Interviewer: How does a nanobody grip a mostly helical surface where hydrophobic side chains lie beside negatively charged glutamates? That is the problem at this site on a bacterial plasmid stabilization protein.

The target is: MNYAFHPEALQEYLDGVSWYAHISPRVAEAFILDAEGAIERILTHPRAWPVLEDDVRRCLLKRFPFAIYYCIEDAAITLYAVMHTSRRPGYWRSRTE

The starting nanobody is: EVQLVESGGGLVQPGGSLRLSCAASGFSVGLRRMAWFRQAPGKEREFVAESDIGAPTKYGASVVGRFTMSRDDSKNTVYLQMNSLRAEDTAVYYCAAGLPGVDSNEFLYWGQGTLVTVSS

Co-folded model of the target and the binder:
Amino acid sequence: MNYAFHPEALQEYLDGVSWYAHISPRVAEAFILDAEGAIERILTHPRAWPVLEDDVRRCLLKRFPFAIYYCIEDAAITLYAVMHTSRRPGYWRSRTE
Amino acid sequence: EVQLVESGGGLVQPGGSLRLSCAASGFSVGLRRMAWFRQAPGKEREFVAESDIGAPTKYGASVVGRFTMSRDDSKNTVYLQMNSLRAEDTAVYYCAAGLPGVDSNEFLYWGQGTLVTVSS
């Protein structure tokens, strides 16, 4: 199954990498591996997480306080947000339109 | 365990072509900044090409127009297609992986290299 980032979700992912890189390259690497694991789980089991709203589902990272919000469209996955869990959900709703 | 393994090097005539491969294990190339470097005998390591998520591929001035870098995420492999080879392209070619979106010369992982010899 293929996937793509919404442009703002890609920027959020890159911002997360940059944030942790300022701590150390090793911490940033761990964040990337955690995000890779989450994406792999989504691609392997895309319907394993419940729909929250507007066909959007959420997968939490295992080590870092982030979640990936995504939709399934025509057998492809779109990642709509890479969100720090302290943020209010829903700021990404315009991305699904 | 993270590894980068280059292959496809060899002897080729000037004007010829080679395709180098870099197979990655222990991480996904699709979420990383990936690069090719080369080092000729007695010279400093030279930037060849870089592919970063969400950015256009960048090339060193000495190879632009002749070399093309690409990725195959399904095989977790990056490639360097080298066309119109010249004697000055003779070098050990290295694959490297770094942090995506971070404008840094620091790369976390390096391959062992593959030798390309361009000789008439």
């Amino acid at each position: 199954m293929n996937y793509a980032f919404h442009p703002e979700a890609l920027q959020e992912y890159l911002d997360g990498v940059s944030w942790y890189a300022h701590i150390s390259p090793r911490v940033a690497e761990a964040f990337i591996l955690d995000a890779e694991g989450a994406i792999e789980r989504i691609l392997t089991h895309p319907r394993a997480w419940p729909v929250l709203e507007d066909d959007v589902r959420r997968c939490l990272l295992k080590r870092f306080p982030f979640a990936i919000y995504y939709c399934i469209e025509d057998a492809a996955i779109t990642l709509y947000a890479v969100m720090h869990t302290s943020r209010r959900p829903g700021y990404w709703r315009s991305r699904t339109e | 365990e993270v590894q980068l393994v280059e292959s496809g090097g060899g002897l080729v005539q000037p004007g010829g072509s080679l395709r180098l491969s870099c197979a990655a294990s222990g991480f996904s190339v699709g979420l990383r900044r990936m690069a090719w470097f080369r080092q000729a005998p007695g010279k400093e390591r030279e930037f060849v090409a870089e592919s970063d998520i969400g950015a256009p591929t960048k090339y060193g001035a000495s190879v632009v127009g002749r070399f093309t870098m690409s990725r195959d995420d399904s095989k977790n492999t990056v490639y360097l297609q080298m066309n119109s080879l010249r004697a000055e392209d003779t070098a050990v070619y290295y694959c490297a992986a770094g942090l995506p979106g971070v404008d840094s010369n620091e790369f976390l992982y390096w391959g062992q290299g593959t030798l390309v010899t361009v000789s008439s």

Designer: It has to cover the oily patches without leaving buried charges unpaired. Every structure and effect on binding we discuss comes from computation, not experiment. Numbering runs sequentially along each chain and follows no antibody scheme.

Interviewer: Binder Leu108, in the CDR3 loop, rests against target Glu29. How does Leu108→Phe affect affinity?

Designer: Predicted affinity increases, so this becomes the template, the design on which further mutations are made. Phe108 keeps target Glu29 and adds Pro25 and Arg26, probably because a ring covers more of the helix. Elsewhere, binder Ile53, Leu99 and Val102 pick up target Leu14, Glu29 and Ser18, respectively.

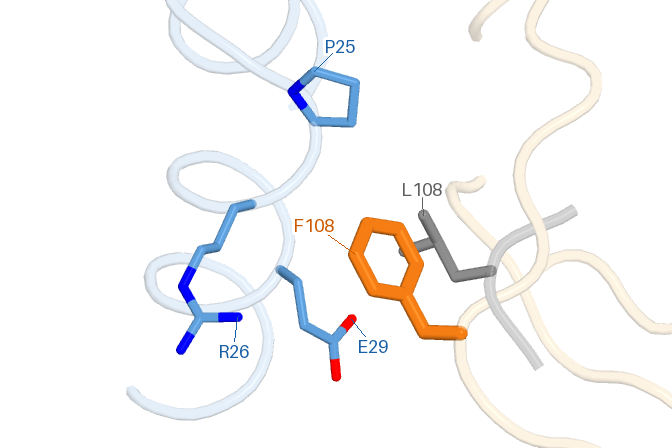
Leu108→Phe, with the old side chain gray, the new one orange, and target Pro25, Arg26 and Glu29 blue. Only one of the repeated predictions is pictured each time, with dashes for its possible hydrogen bonds; a bond that most other predictions lack is treated as absent in the text.

Interviewer: Binder Leu99, also in CDR3, meets target Pro25, Ala28 and Glu29. Might Leu99→Pro bind more poorly?

Designer: Yes, much poorer binding is expected. Pro99 trades those partners for target Ile32, and binder Ile53 loses target Leu14. Proline restricts the backbone and removes its amide hydrogen, which may distort the loop.

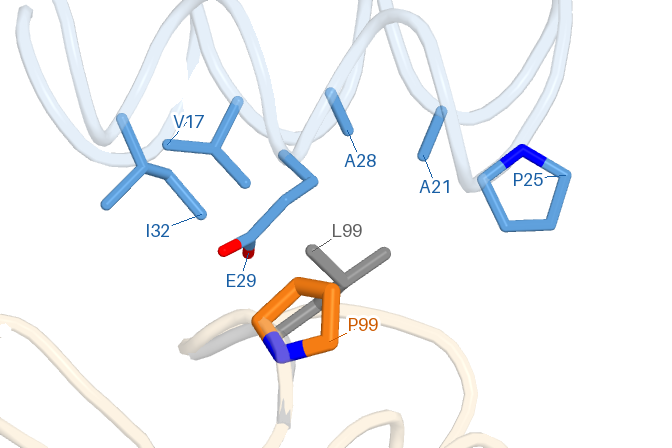
Leu99→Pro beside target Pro25, Ala28, Glu29 and Ile32.

Interviewer: In CDR1, Leu31 nestles against target Phe5, Tyr13 and Glu36, and its backbone hydrogen-bonds to Tyr13. Is binding gained or reduced with Leu31→Pro?

Designer: Greatly reduced, in the prediction. Pro31 only grazes target Tyr3 and Glu36. Binder Ser28 also loses its backbone hydrogen bond to target Glu36, and CDR3 loses some packing. Proline probably both bends CDR1 and leaves the aromatic patch uncovered.

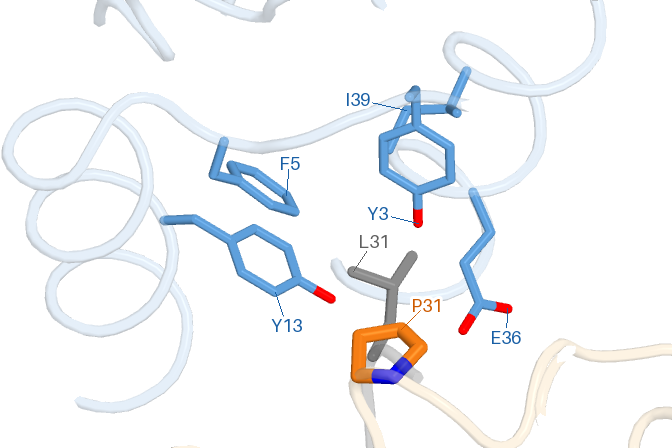
Leu31→Pro with target Tyr3, Phe5, Tyr13 and Glu36.

Interviewer: At that same leucine, does Leu31→Trp bind more tightly than the template?

Designer: No, computed binding is essentially unchanged, and leucine stays. Trp31 lies against target Tyr3, Phe5 and Leu10, while the backbone hydrogen bonds to target Tyr13 and Glu36 disappear, along with some neighbouring packing. The large ring's hydrophobic contact may offset those losses.

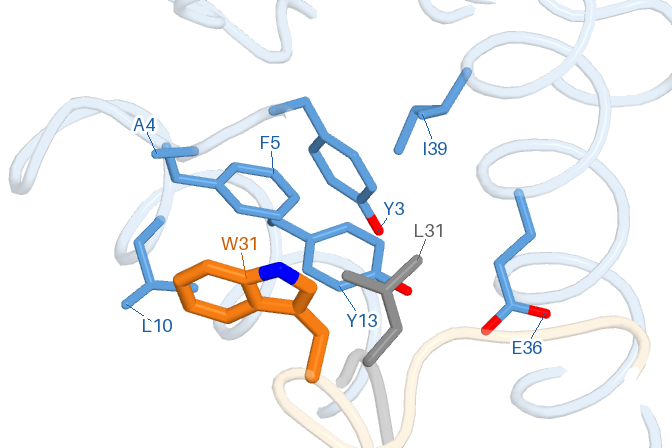
Leu31→Trp among target Tyr3, Phe5, Leu10 and Tyr13.

Interviewer: In CDR3, Gly101 just brushes target Leu14, while Phe108 covers target Pro25, Arg26 and Glu29. Is Gly101→Pro with Phe108→Ile favourable or unfavourable?

Designer: Strongly unfavourable, as modelled. No reliable bound arrangement emerges, so there are no new contacts to read. A stiffened loop or the missing ring could be responsible, and this step cannot separate them.

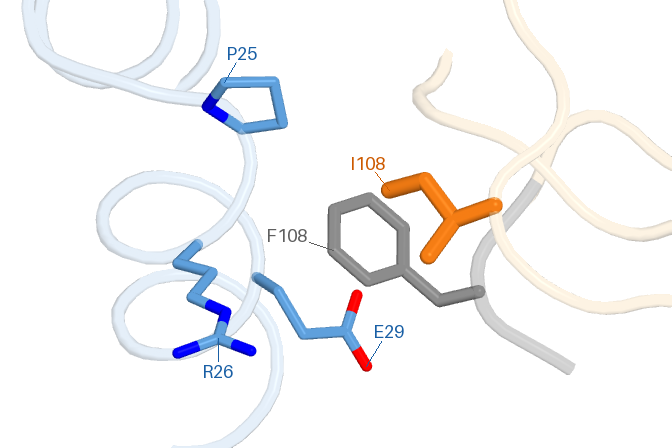
Phe108→Ile beside target Pro25, Arg26 and Glu29.

Interviewer: Val102 in CDR3 touches target Ser18. Would Val102→Thr make binding weaker than the template's, or stronger?

Designer: Probably neither; the predictions are roughly equal, and valine stays. Thr102 skims target Val17, Ser18 and Ala21. Threonine has nearly valine's shape, and this seemingly peripheral position may leave its hydroxyl access to water.

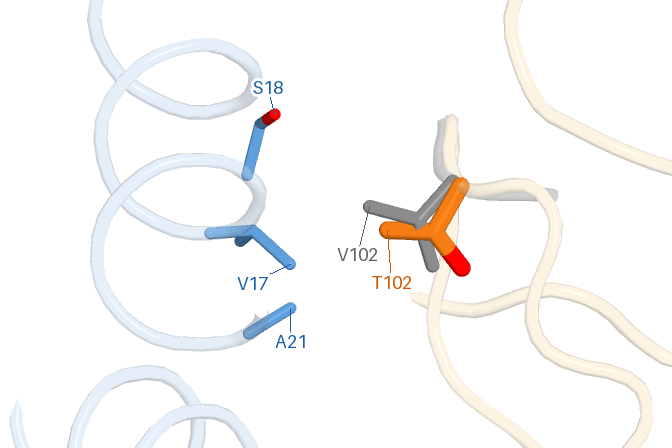
Val102→Thr near target Val17, Ser18 and Ala21.

Interviewer: Arg32 in CDR1 forms salt bridges with target Glu29 and Glu36 and leans on Ile32 between them. Binder Leu99 meets target Pro25, Ala28 and Glu29. Evaluate Arg32→Asp with Leu99→Phe.

Designer: Predicted affinity decreases sharply, and the binder's placement becomes uncertain. Aspartate would bring negative charge toward the glutamates, and phenylalanine might crowd the helix. Either could contribute.

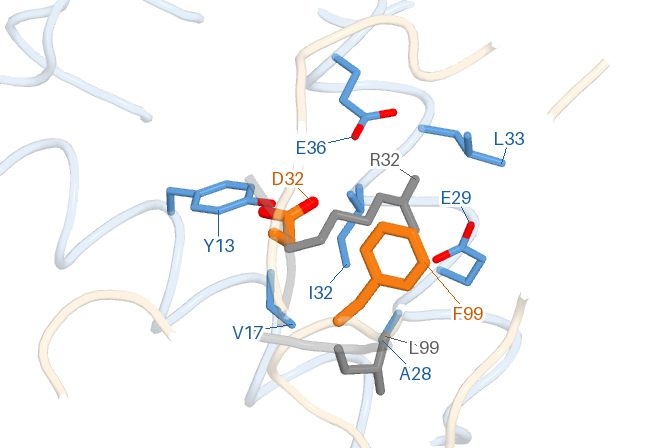
Arg32→Asp and Leu99→Phe laid onto the earlier design's pose, with target Ala28, Glu29, Ile32 and Glu36.

Interviewer: Binder Leu31 covers target Phe5 and Tyr13, next to those salt bridges. Might Leu31→Ile with Arg32→Ser bind more poorly?

Designer: Yes, far poorer binding is expected, with no dependable structure for the complex. Serine is short and neutral, so it presumably cannot bridge the glutamates. Isoleucine branches nearer the backbone and may also fit less well.

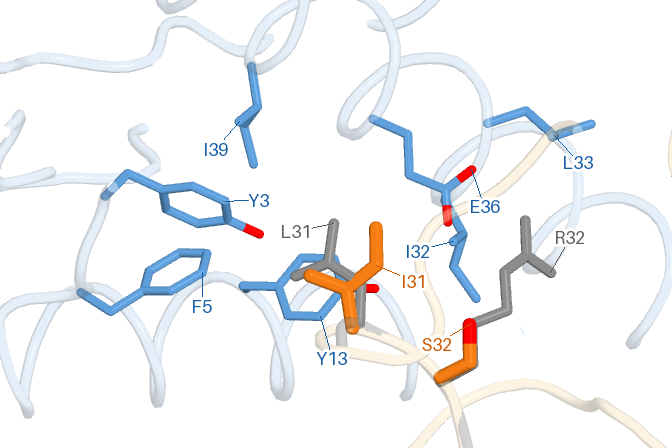
Leu31→Ile and Arg32→Ser superimposed on the earlier design's pose, with target Phe5, Tyr13, Ile32 and Glu36.

Interviewer: Pro100 in CDR3 sits among target Tyr13, Leu14, Val17 and Ile32, and binder Gly101 scarcely reaches target Leu14. Is binding gained or reduced with Pro100→Tyr and Gly101→Leu?

Designer: Heavily reduced, by the calculation, which cannot place the binder with confidence. Proline followed by glycine often makes a compact turn, and bulkier replacements may not fit this hydrophobic patch.

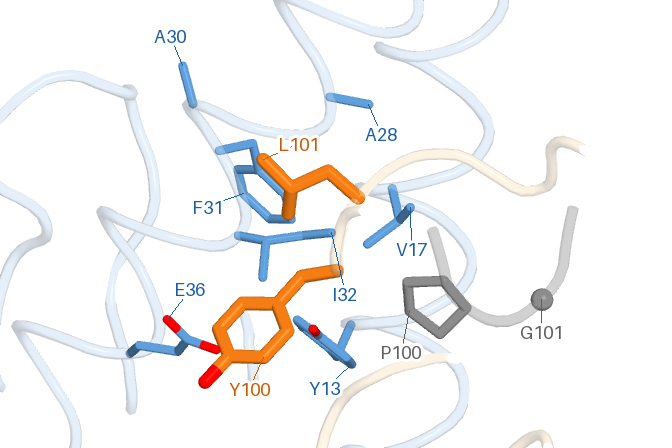
Pro100→Tyr and Gly101→Leu laid onto the earlier design's pose, with target Tyr13, Val17 and Ile32.

Interviewer: Ile53 in CDR2 contacts target Leu10 and Leu14, adjoining the patch under binder Pro100. Does Ile53→Pro with Pro100→Ile bind more tightly than the template?

Designer: No; modelled binding is much weaker, and no trustworthy geometry results. Both replacements are nonpolar, so hydrophobicity alone seems insufficient. Adding a proline to one loop and removing one from another could reshape either.

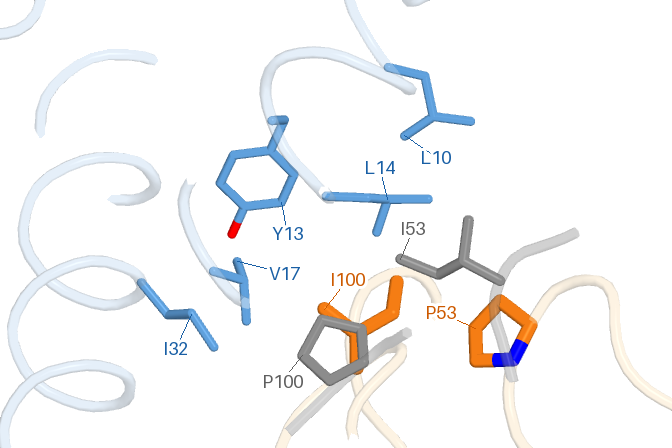
Ile53→Pro and Pro100→Ile with target Leu10, Tyr13, Leu14, Val17 and Ile32.

Interviewer: Met34 in CDR1 has no lasting contact with the target. Is Met34→Ile favourable or unfavourable?

Designer: Unfavourable, according to the prediction. Ile34 makes no steady contact either, so the contacts do not explain it. An indirect change in how the loop is supported is possible.

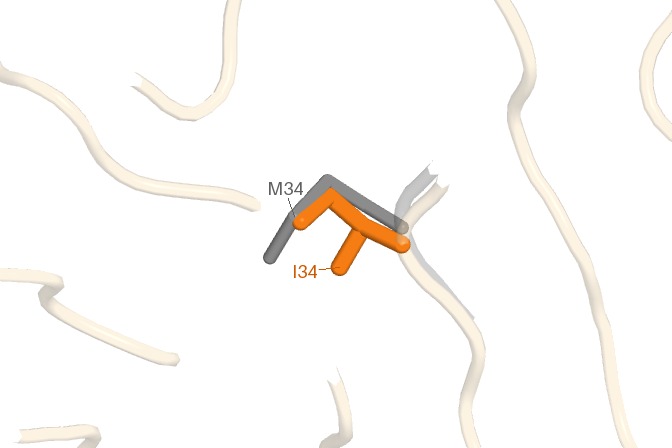
Met34→Ile, with no target residue close enough to draw.

Interviewer: In CDR1, the Ser28 backbone hydrogen-bonds to target Glu36, and Leu31 engages target Phe5, Tyr13 and Glu36. Would Ser28→His with Leu31→Arg make binding weaker or stronger?

Designer: Much weaker, the prediction says. His28 hardly reaches target Tyr3, Arg31 retains only target Phe5, and binder Pro100 loses target Tyr13. Burying a charge on the aromatic patch is a plausible cost, though the mutations come together.

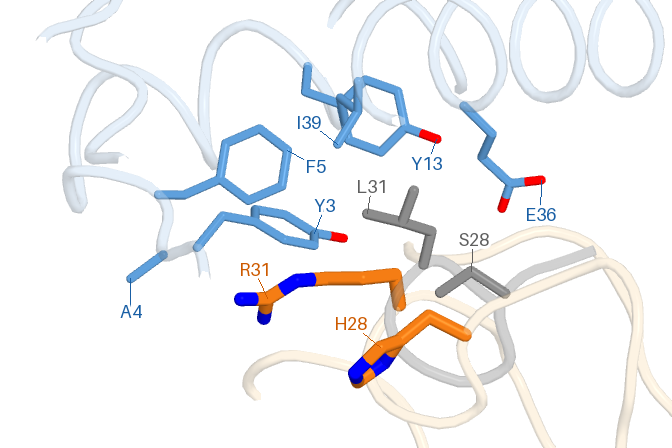
Ser28→His and Leu31→Arg with target Tyr3, Phe5, Tyr13 and Glu36.

Interviewer: The template still has Ser28 bonded to target Glu36, and its Gly54, in CDR2, has no steady partner. Evaluate Ser28→His with Gly54→Met.

Designer: Predicted affinity increases, and both mutations join the template. His28 keeps the backbone bond, hydrogen-bonds to target Tyr3 and Glu40, and packs against these and Glu36. Met54 reaches target Leu10. Either the polar network or the added hydrophobic cover could supply the gain. Since histidine is accommodated here, Arg31 looks the likelier problem in the previous step.

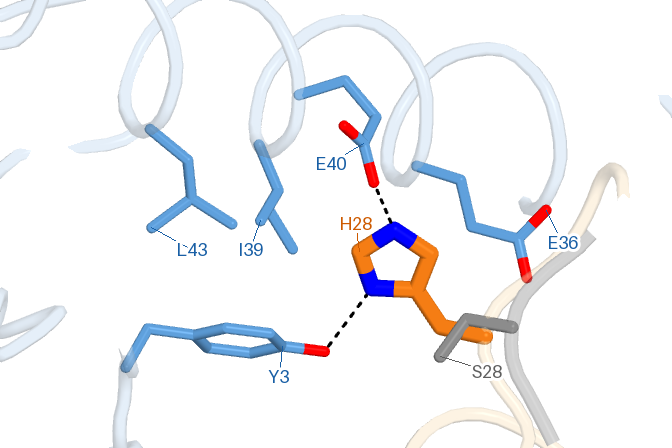
Ser28→His among target Tyr3, Glu36, Ile39 and Glu40.

Interviewer: In CDR1, Phe27 grazes target Glu36 and Gly30 makes no consistent contact. Might Phe27→Leu with Gly30→Arg bind more poorly?

Designer: No; it is expected to bind better, and both are carried forward. Leu27 remains marginal, but Arg30 lies along target Tyr3 and hydrogen-bonds to its backbone, while binder His28 adds target Ile39. Arginine's reach may help, though a contribution from the smaller Leu27 cannot be excluded.

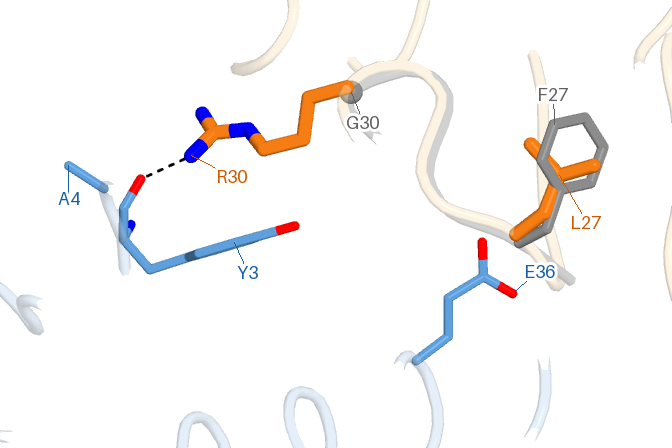
Phe27→Leu and Gly30→Arg near target Tyr3, Ala4 and Glu36.

Interviewer: Gly26 in CDR1 lightly touches target Leu33 and Glu36, and binder Arg32 bridges target Glu29 and Glu36. Is binding gained or reduced with Gly26→Asp and Arg32→Val?

Designer: Predicted binding is reduced by a wide margin, with no convincing complex. Together the mutations remove a positive charge and add a negative one beside an acidic helix, which probably makes for a poor electrostatic match.

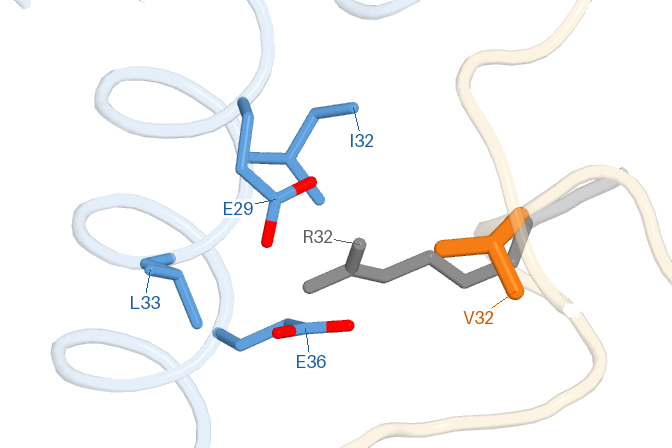
Arg32→Val laid onto the earlier design's pose, with target Glu29, Ile32, Leu33 and Glu36.

Interviewer: Take that bridging arginine again, and binder Leu99 on target Pro25, Ala28 and Glu29. Does Arg32→Thr with Leu99→Ile bind more tightly than the template?

Designer: No; computed binding is far weaker, and the orientation is unresolved. Every variant lacking Arg32 fares this way, which suggests that its salt bridges matter, although each carries another mutation too.

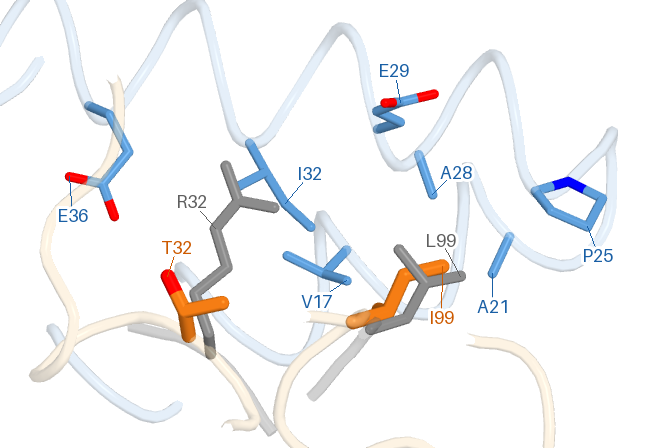
Arg32→Thr and Leu99→Ile with target Pro25, Ala28, Glu29 and Glu36.

Interviewer: Met54 in CDR2 rests on target Leu10. Is Met54→Tyr favourable or unfavourable?

Designer: Neither; it looks neutral in the model, so methionine stays. Tyr54 touches target Leu14 as well as Leu10. Either side chain may provide enough nonpolar cover, so an extra contact need not bring a gain.

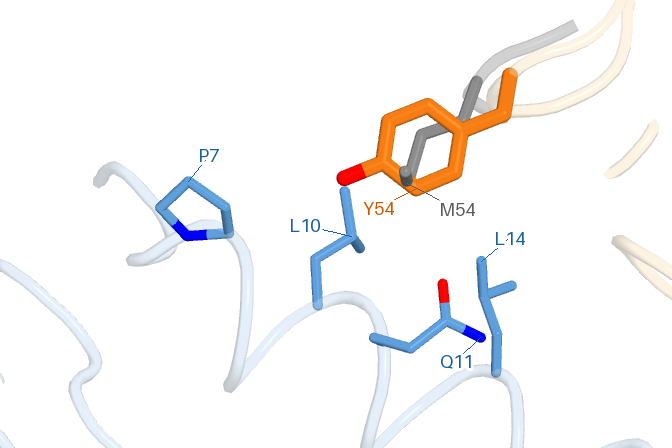
Met54→Tyr near target Pro7, Leu10, Gln11 and Leu14.

Interviewer: Binder Leu99 still meets target Pro25, Ala28 and Glu29. Would Leu99→Val make binding weaker or stronger?

Designer: Probably neither; predicted binding is roughly equal, and leucine stays. Val99 contacts target Ala28 and Ile32, while binder Pro100 and Val102 lose target Tyr13 and Ser18, respectively. A smaller side chain seems acceptable, which suggests that proline's penalty here comes from its backbone constraint more than its size.

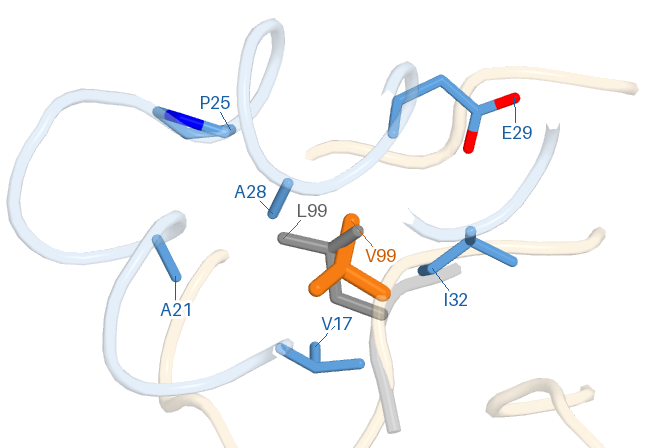
Leu99→Val beside target Pro25, Ala28, Glu29 and Ile32.

Interviewer: Which design comes out best overall?

Designer: The one carrying Phe27→Leu, Ser28→His, Gly30→Arg, Gly54→Met and Leu108→Phe. It is predicted to bind far better than the starting nanobody, with a confidently modelled interface.

Its sequence is: EVQLVESGGGLVQPGGSLRLSCAASGLHVRLRRMAWFRQAPGKEREFVAESDIMAPTKYGASVVGRFTMSRDDSKNTVYLQMNSLRAEDTAVYYCAAGLPGVDSNEFFYWGQGTLVTVSS

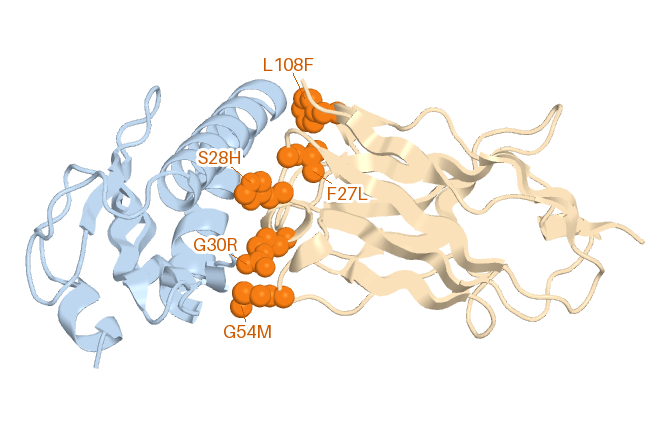
The final complex, with the target pale blue, the binder pale orange, and side chains that differ from the start as orange spheres.

Interviewer: So what does this target want from a binder?

Designer: The predictions favour hydrophobic cover with polar partners for the acidic helix. Binder position 31 suits a sizeable nonpolar side chain, leucine or tryptophan, against target Phe5. Compact Pro100 sits among target Tyr13, Leu14, Val17 and Ile32, with leucine or valine at binder position 99. Binder Arg32 pairs with target Glu29 and Glu36, and binder Tyr109 also hydrogen-bonds to Glu29.

Around that centre, they favour a phenylalanine ring at binder position 108 over target Pro25 and Arg26, the only gain traced to a single mutation. The best design also offers His28 to target Tyr3 and Glu40, and Arg30 to the Tyr3 backbone. Binder Ile53 and Met54 cover the patch around target Leu10, with tyrosine doing about as well at 54.

The predictions argue against proline at binder positions 31 and 99, and isoleucine at 34. With less certainty, because the evidence comes from paired mutations, they also discourage putting a charge at 31, replacing Arg32, or rebuilding the loop at Pro100 and Gly101.